# Designing an antibody Fv against a RimJ/RimL family N-acetyltransferase

The target, a RimJ/RimL family protein N-acetyltransferase from Actinomycetes: MTEADFSVKPTLAGALVRLEPMSEEHFEGLWRATSEPEVARLTGSHGEITAARAREWVATRAQTTDRLDLAVVDLATGECVGEVVLNDWSPEDGRCNFRILLGEAGRGRGLGAEATRLIVGYGFERLGLHRIGLTVFAFNPRARRAYEKVGFVAEGVERDALCWEGRRYDSVWMSILAPEWSRHRGFPDAETG

The starting antibody Fv: VH: EVQLQQPGPVLVKPGPSVKISCKASGFTFRFQLMHWVKQSHGKSLEWIGLVDPFDGSTYYNQQFKGKATLTVDTSSSTAYMDLNSLTSEDSAVYYCTRQEKFEPGLDVWGTGTTVTVSS VL: QIVLTQSPALMAASPGEKVTITCSVSSSVRTYPVHWYQQKSETSPKPWIYGTSNLASGVPVRFSGSGSGTSYSLTISSMEAEDAATYYCQQGSSYPLTFGGGTKLEIK

Predicted starting complex, target first:
């Protein structure tokens, strides 16, 4: 079991997306995505952030040592359409939380599911995590289905977890464990190291 | 060691199809992207497309849609490319090549298969 | 699609000479990634430089890569006989993946 090293920021290659270390070149695409009202609703984000603060946040992701933030780049266009995140790392328990944010340009074409599969695979195979968890609001069954395709399993319901525009919504807890990911690989490795 | 083994030269007639194999060894086949590239004699490299062995999904260069079909057999760690409706324009060396998902670029290349379509 | 134009198409250099091969990109790509491959006669291409400036495993340190925007280059600080080959640049910023036309480098 290798020790987790979150200071390494990888490039992860999929068929539809490439996940890239967050940098200044991703700011415009990420800013566009985070400025969408639908993105605020899907992520339960109540606050506003200035462009200056957002640019600073983007500029500092590469220096973190306890989390991984990767830009989601749509390979058909070459543009950043969002981000994926492993955060809330517990080294002792070998676990992280997963988050994804995609603007409209990144939704509805399987990009989210692939991006999730790539960072989750990295989390188990290179970071040596045992557990990756997430929450998804009940009004987002499409995201829940994408997570189920990656192998996430529902664990419970956080009742009335979000108040949005005067209404209350449940959140669903989901997780995937390292032994479950290993079975998804389907083959023993031909070599180790 | 990481290897992509392809068959040796093939000579075929115009019209039917040919299927070229790419046998992988030394890595976990299901988790890497498999690309195919055409090199006509004395010419540059042309990207044909890719297949993801994870779920069999493909992405084609528009130029090769309808000409090439990319598939995988994960039980044998083998990628395949079918070229149909062969003409002399299909005579070339064909490479399979790997894109390792944690590294950029096409980092392992197959041995190449020379296809000659006699006109 | 993104077109890569390599220059020169053919060149020769004496041992010890500095060699620069260029790759012009038809529209600005992000600085990551432009890759370079070396191909010798009757062999498969070999990864040589990835991500614009990183040497692939086993590549001599006399090689370097640089560039941004629409202009990229591969440089050999001091030509050696074994460096005679054809070099291709490749962009992976968006599909379709595309290659330059190649630069054939010969030893004098």
């Amino acid at each position: 079991m290798t020790e987790a090293d979150f200071s390494v920021k990888p490039t992860l290659a999929g068929a539809l997306v490439r996940l890239e270390p967050m940098s200044e070149e991703h700011f415009e695409g990420l800013w566009r995505a985070t400025s969408e009202p639908e993105v605020a609703r899907l992520t339960g984000s109540h606050g506003e952030i200035t462009a200056a603060r957002a640019r600073e946040w983007v500029a500092t992701r590469a220096q973190t040592t306890d989390r991984l933030d990767l830009a989601v780049v749509d390979l058909a266009t070459g543009e950043c359409v969002g981000e994926v995140v492993l955060n809330d790392w517990s080294p002792e328990d070998g676990r992280c939380n997963f988050r994804i944010l995609l603007g409209e340009a990144g939704r509805g074409r399987g990009l989210g599911a692939e991006a999730t599969r790539l960072i989750v695979g990295y989390g188990f195979e290179r970071l040596g995590l045992h557990r990756i968890g997430l929450t998804v609001f009940a009004f987002n069954p499409r995201a829940r289905r994408a997570y189920e395709k990656v192998g996430f399993v529902a664990e419970g319901v956080e009742r009335d977890a979000l108040c949005w525009e005067g209404r209350r919504y449940d959140s669903v807890w989901m997780s995937i464990l390292a032994p479950e990911w290993s079975r998804h690989r389907g083959f023993p490795d031909a070599e180790t190291g | 060691e990481v290897q992509l083994q392809q068959p040796g030269p093939v000579l075929v007639k115009p019209g039917p199809s040919v299927k070229i194999s790419c046998k992988a060894s030394g890595f976990t086949f299901r988790f890497q992207l498999m690309h195919w590239v055409k090199q006509s004699h004395g010419k540059s490299l042309e990207w044909i497309g890719l297949v993801d062995p994870f779920d069999g999904s493909t992405y084609y260069n528009q130029q090769f849609k309808g000409k090439a079909t990319l598939t995988v057999d994960t039980s044998s760690s083998t990628a395949y490319m079918d070229l149909n409706s062969l003409t002399s324009e299909d005579s070339a060396v064909y490479y399979c090549t790997r894109q390792e998902k944690f590294e950029p670029g096409l980092d392992v290349w197959g041995t190449g298969t020379t296809v000659t379509v006699s006109s | 699609q993104i077109v890569l134009t390599q220059s020169p198409a053919l060149m020769a250099a004496s041992p010890g000479e500095k060699v620069t091969i260029t790759c012009s990109v038809s529209s600005s790509v992000r600085t990551y990634p432009v890759h370079w491959y070396q191909q010798k006669s009757e062999t498969s291409p070999k990864p040589w430089i990835y991500g614009t400036s990183n040497l692939a495993s086993g590549v001599p340190v006399r090689f370097s890569g640089s560039g941004s925007g629409t202009s990229y280059s591969l440089t050999i600080s001091s030509m050696e006989a074994e460096d005679a080959a054809t070099y291709y640049c490749q962009q992976g910023s968006s599909y379709p993946l595309t290659f330059g036309g190649g630069t054939k480098l010969e030893i004098k």

The heavy chain meets the target's Leu12–Ala15 loop and helical residues including Arg117, Tyr122, Glu125, Arg126 and Arg185. The light chain reaches target Thr11, Ala15, Arg18, Glu20, Glu25 and Leu75, among others.

All structures here are computed, so every effect on binding is a prediction rather than a measurement. Residues are numbered sequentially along each chain, and each round alters the best design so far, called the template.

## Round 1: heavy-chain Gly26Ile and light-chain Tyr95Asp

Problem: Heavy-chain Gly26 has no steady target contact, while light-chain Tyr95 hydrogen-bonds to the backbones of target Ala15 and Leu75 and packs against Leu75. What do isoleucine and aspartate do here?

Solution: The pair is expected to reduce affinity sharply, and the template stays. No reliable binding pose emerges. Losing the aromatic ring is a plausible cause, but replacing a flexible glycine could also matter.

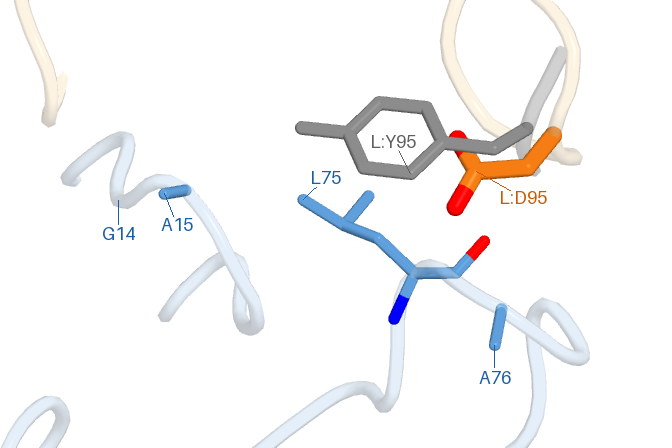
Light-chain Tyr95Asp, overlaid on the template's pose near target Ala15 and Leu75, with the old side chain gray, the new one orange and target residues blue. Only one of the repeated predictions is pictured each time, with dashes for its possible hydrogen bonds; the description keeps to bonds found in a majority of the models.

## Round 2: heavy-chain Ser57Arg

Problem: Heavy-chain Ser57 makes no consistent contact with the target. How does a long, positive side chain fare?

Solution: Arginine is expected to enhance affinity, and this design becomes the template. It packs against target Leu16, probably because it reaches a surface that serine cannot. Light-chain contacts around target Glu25 also rearrange.

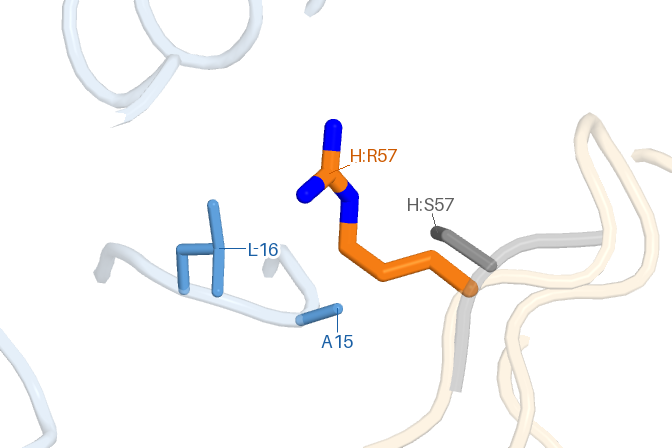
Heavy-chain Ser57Arg beside target Ala15 and Leu16.

## Round 3: heavy-chain Phe31Arg and Phe102Lys

Problem: Heavy-chain Phe31 rests on target Arg185, and heavy-chain Phe102 on target Leu12, Tyr122, Glu125 and Arg126. What happens when both rings become positive side chains?

Solution: A large drop in affinity is expected, so neither change is kept. The complex cannot be modeled with confidence. Both changes put positive charge near target arginines, but this round cannot separate their effects.

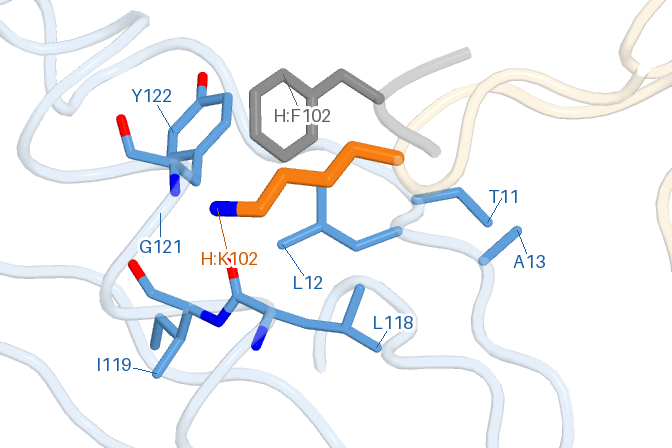
Heavy-chain Phe102Lys, overlaid on the template's pose near target Leu12 and Tyr122.

## Round 4: heavy-chain Arg30Thr and light-chain Thr31Asn

Problem: Heavy-chain Arg30 only grazes target Arg185 and Gly186, and light-chain Thr31 hydrogen-bonds to target Glu25. How do threonine and asparagine compare?

Solution: Together they are expected to enhance affinity, and both enter the template. Heavy-chain Thr30 still grazes Arg185, light-chain Asn31 both bonds to and packs against Glu25, and heavy-chain Arg57 gains contact with target Ala15. Less repulsion from Arg185 or a closer fit at Glu25 could be responsible.

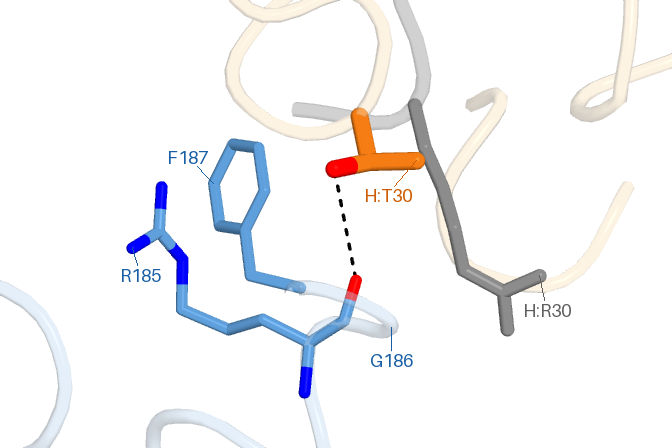
Heavy-chain Arg30Thr near target Arg185, Gly186 and Phe187.

## Round 5: heavy-chain Pro104Leu

Problem: Heavy-chain Pro104, in CDR-H3, has no steady contact with the target. What does leucine bring?

Solution: This change is expected to reduce affinity greatly and is set aside. Leu104 packs on target Ala13, but heavy-chain Leu33 and Gln99 lose that residue, and heavy-chain Arg57 loses target Ala15. In this setting, leucine seems to displace established contacts.

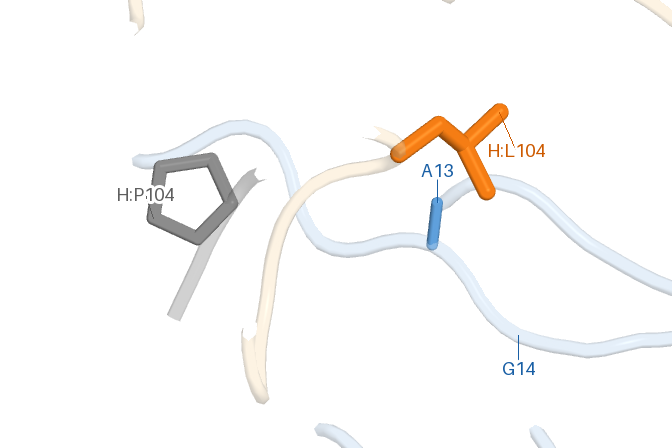
Heavy-chain Pro104Leu near target Ala13 and Gly14, with the old binder overlaid on the new pose.

## Round 6: heavy-chain Leu33Tyr and light-chain Ser93Arg

Problem: Heavy-chain Leu33 lies against target Ala13, Gly14 and Ala15, and the light-chain Ser93 backbone hydrogen-bonds to target Arg18. What follows from enlarging both?

Solution: Affinity is expected to fall steeply, and the template stands. Light-chain Arg93 keeps the backbone bond, but heavy-chain Tyr33, Gln99 and Lys101 lose contacts with Ala13, despite gains elsewhere. Tyrosine may crowd the target loop, or the new arginine may repel Arg18.

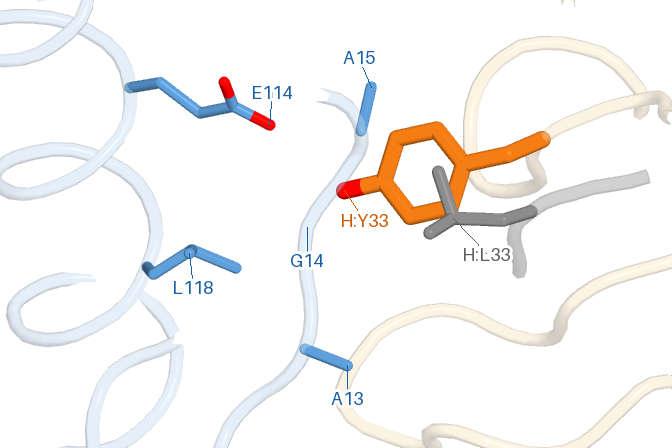
Heavy-chain Leu33Tyr beside target Ala13, Gly14 and Ala15.

## Round 7: heavy-chain Tyr59Arg

Problem: Heavy-chain Tyr59 just brushes target Ala15, Leu16 and Ala76. How does arginine do in its place?

Solution: It is expected to reduce affinity markedly and is dropped. Arg59 hydrogen-bonds to the Ala15 backbone, while light-chain Tyr95 shifts its bond from there to target Gly14. The arginine may be competing for a partner better served by Tyr95.

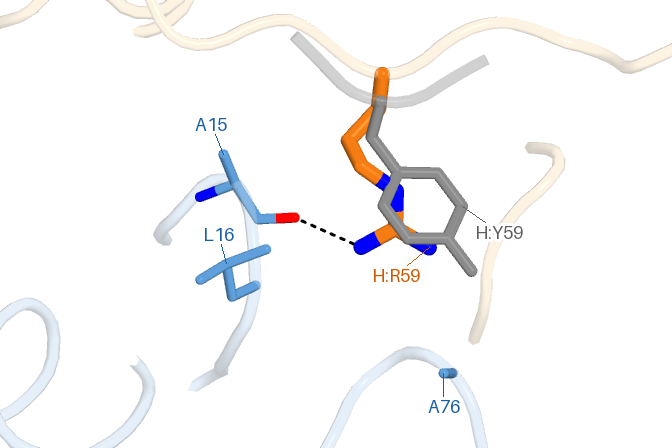
Heavy-chain Tyr59Arg near target Ala15, Leu16 and Ala76.

## Round 8: heavy-chain Phe102Tyr

Problem: Heavy-chain Phe102 now packs against target Leu12, Gly121, Tyr122, Glu125 and Arg126. What does an added hydroxyl do?

Solution: Expected affinity is about the same, so phenylalanine stays. Tyr102 keeps much of the packing and hydrogen-bonds to Glu125, but heavy-chain Glu103 loses its salt bridge to Arg126. Gain and loss may cancel.

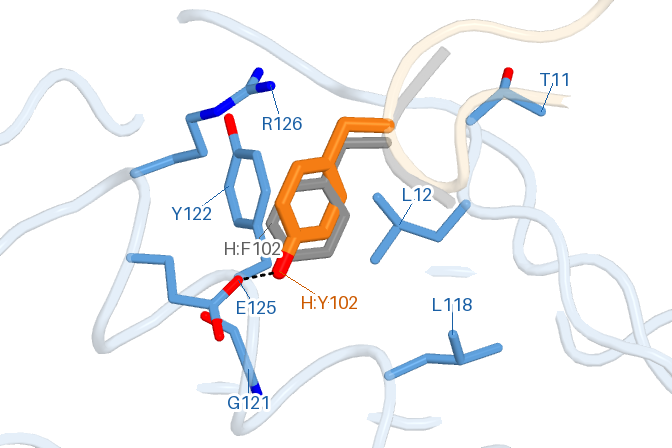
Heavy-chain Phe102Tyr among target Leu12, Tyr122, Glu125 and Arg126.

## Round 9: light-chain Tyr95Phe

Problem: Light-chain Tyr95 packs on target Ala15 and Leu75 and hydrogen-bonds to both backbones. What happens without its hydroxyl?

Solution: The change is expected to reduce affinity, and tyrosine is retained. Phe95 still holds Leu75 but loses Ala15, as does heavy-chain Leu33. The hydroxyl probably anchors this end of the target loop.

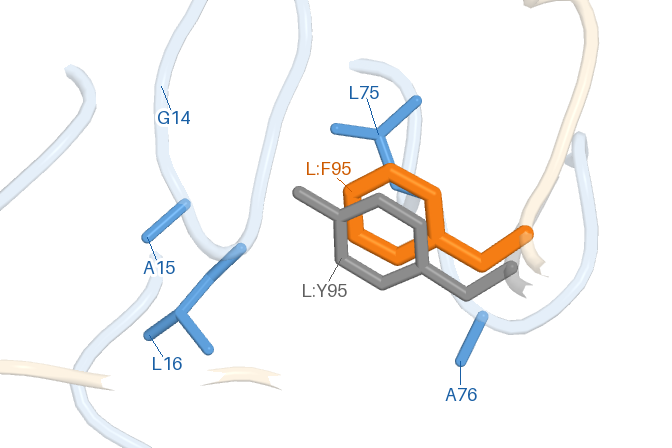
Light-chain Tyr95Phe near target Ala15 and Leu75.

## Round 10: heavy-chain Thr28Ser and light-chain Arg30Gly

Problem: Heavy-chain Thr28 packs on target Phe187. Light-chain Arg30 sits near target Arg18, forms a salt bridge with target Glu20 and bonds to the target Gly78 backbone. What comes of shrinking both?

Solution: Lower affinity is expected, and the template is unchanged. Heavy-chain Ser28 hydrogen-bonds to target Arg185, light-chain Gly30 scarcely reaches target Glu25, and light-chain Asn31 moves its bond from Glu25 to target Ser23. The lost salt bridge or the lost Phe187 packing could explain the decline.

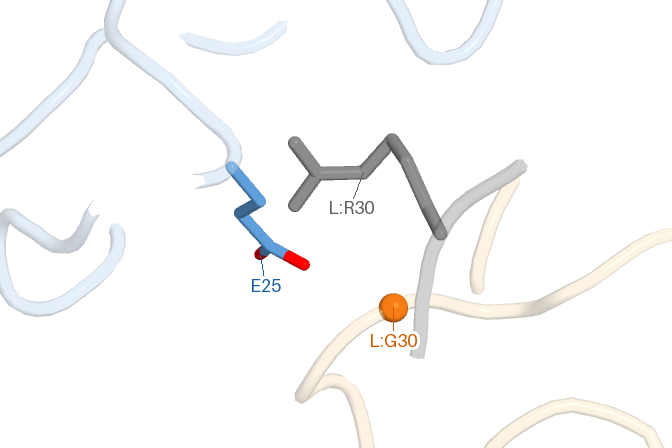
Light-chain Arg30Gly near target Glu25, with the old binder overlaid on the new pose.

## Round 11: heavy-chain Phe102Lys

Problem: Heavy-chain Phe102 touches target Leu12, Gly121 and Tyr122 as well as the charged Glu125 and Arg126. How does lysine fare as the only change?

Solution: It is expected to reduce affinity severely and is not adopted. Lys102 packs only on Arg126, whose charge it shares, and heavy-chain Glu103 loses its salt bridge there. Since tyrosine is tolerated, the pocket appears to favor an uncharged ring. This change alone could account for round 3.

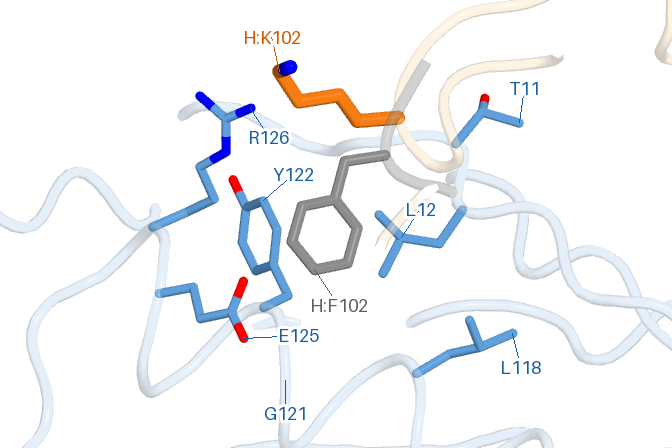
Heavy-chain Phe102Lys among target Leu12, Tyr122, Glu125 and Arg126.

## Round 12: heavy-chain Phe31Asn

Problem: Heavy-chain Phe31 lies against target Glu125, Arg185 and Phe187. What does a small polar side chain do here?

Solution: Little difference in affinity is expected, and the template keeps phenylalanine. Heavy-chain Asn31 hydrogen-bonds to Glu125, while light-chain Asn31 loses its bond to target Glu25. At this partly polar patch, a hydrogen bond can apparently stand in for ring packing.

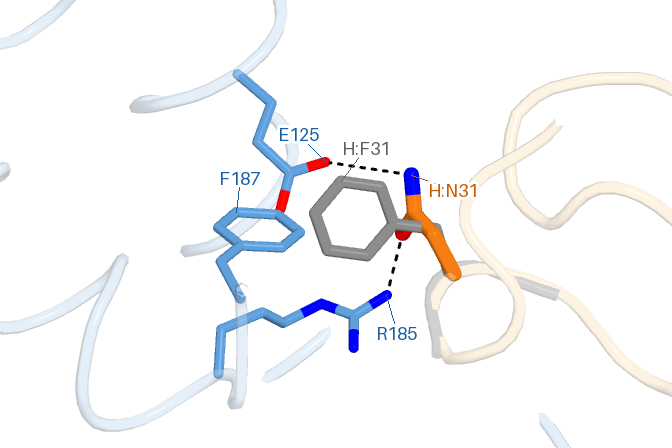
Heavy-chain Phe31Asn near target Glu125, Arg185 and Phe187.

## Round 13: heavy-chain Pro53Ser and Pro104Leu

Problem: Neither heavy-chain Pro53 nor Pro104 steadily touches the target. What happens when they become serine and leucine together?

Solution: The combination is expected to enhance affinity and becomes the template. Leu104 now packs on target Thr11, rather than Ala13 as in round 5, and heavy-chain Lys101 gains packing on Ala13. Ser53 has no steady contact, so contacts do not explain how it reverses the earlier result. It may let the loops settle differently, but it is never tried alone.

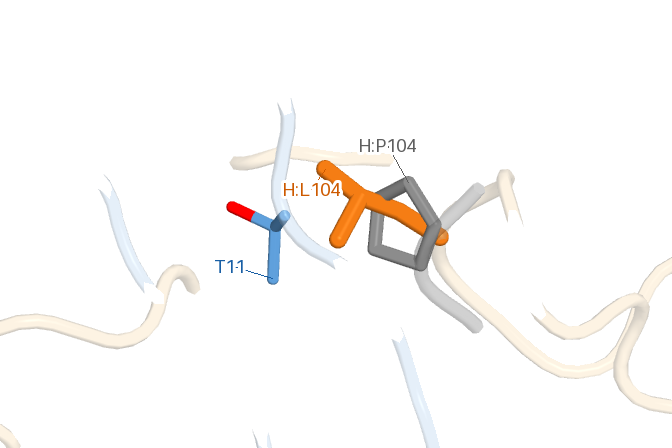
Heavy-chain Pro104Leu beside target Thr11.

## Round 14: heavy-chain Asp52Glu and light-chain Gly92Asn

Problem: Heavy-chain Asp52 lies near the like-charged target Glu114, and the light-chain Gly92 backbone hydrogen-bonds to target Arg18. How do larger side chains fare?

Solution: The pair is expected to reduce affinity substantially, and neither is carried forward. Modeling finds no dependable pose. Glutamate may push negative charge closer to Glu114, or asparagine may not fit where glycine does.

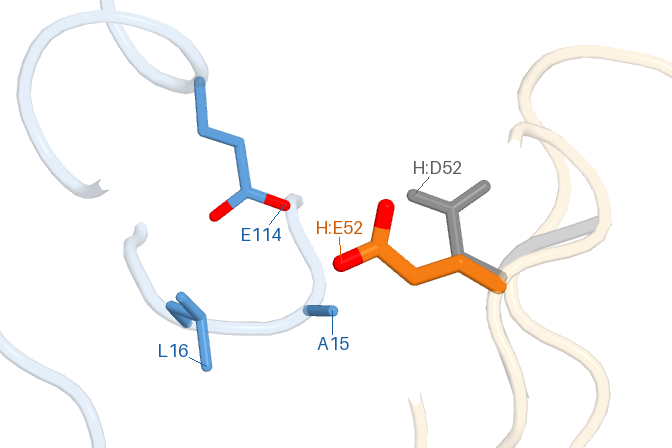
Heavy-chain Asp52Glu, overlaid on the template's pose near target Ala15, Leu16 and Glu114.

## The resulting design

The best design comes from round 13 and carries heavy-chain Arg30Thr, Pro53Ser, Ser57Arg and Pro104Leu with light-chain Thr31Asn. Its interface is modeled with confidence, and its predicted affinity is far above that of the starting Fv.

Its sequence: VH: EVQLQQPGPVLVKPGPSVKISCKASGFTFTFQLMHWVKQSHGKSLEWIGLVDSFDGRTYYNQQFKGKATLTVDTSSSTAYMDLNSLTSEDSAVYYCTRQEKFELGLDVWGTGTTVTVSS VL: QIVLTQSPALMAASPGEKVTITCSVSSSVRNYPVHWYQQKSETSPKPWIYGTSNLASGVPVRFSGSGSGTSYSLTISSMEAEDAATYYCQQGSSYPLTFGGGTKLEIK

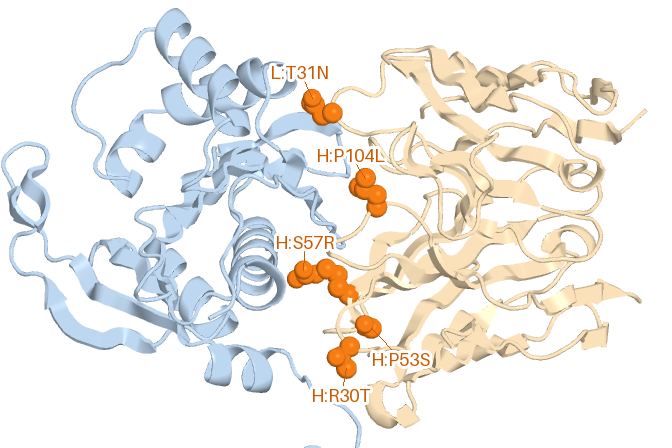
The whole final complex, with the target pale blue, the binder pale orange and side chains that differ from the start as orange spheres.

## What this target wants from a binder

The predictions favor a close hold on the target's Thr11–Leu16 loop. Heavy-chain Leu33, Leu50, Gln99 and Lys101 pack against it, long-reaching heavy-chain Arg57 covers Ala15 and Leu16, and light-chain Tyr95 supplies both a ring and a hydroxyl.

Heavy-chain position 102 prefers an uncharged aromatic against target Leu12 and Tyr122, with heavy-chain Glu103 pairing with target Arg126. Heavy-chain position 31 accepts phenylalanine or asparagine. Two pairs are favored as units: heavy-chain Thr30 with light-chain Asn31, and heavy-chain Ser53 with Leu104.

The models argue against heavy-chain Lys102, Arg59, or Leu104 without Ser53, and against light-chain Phe95. More tentatively, since these changes come only in pairs, they discourage enlarging heavy-chain Leu33 or Asp52, enlarging light-chain Gly92 or Ser93, and shortening light-chain Arg30. Above all, they disfavor new contacts that come at the cost of the existing hold on target Ala13 and Ala15.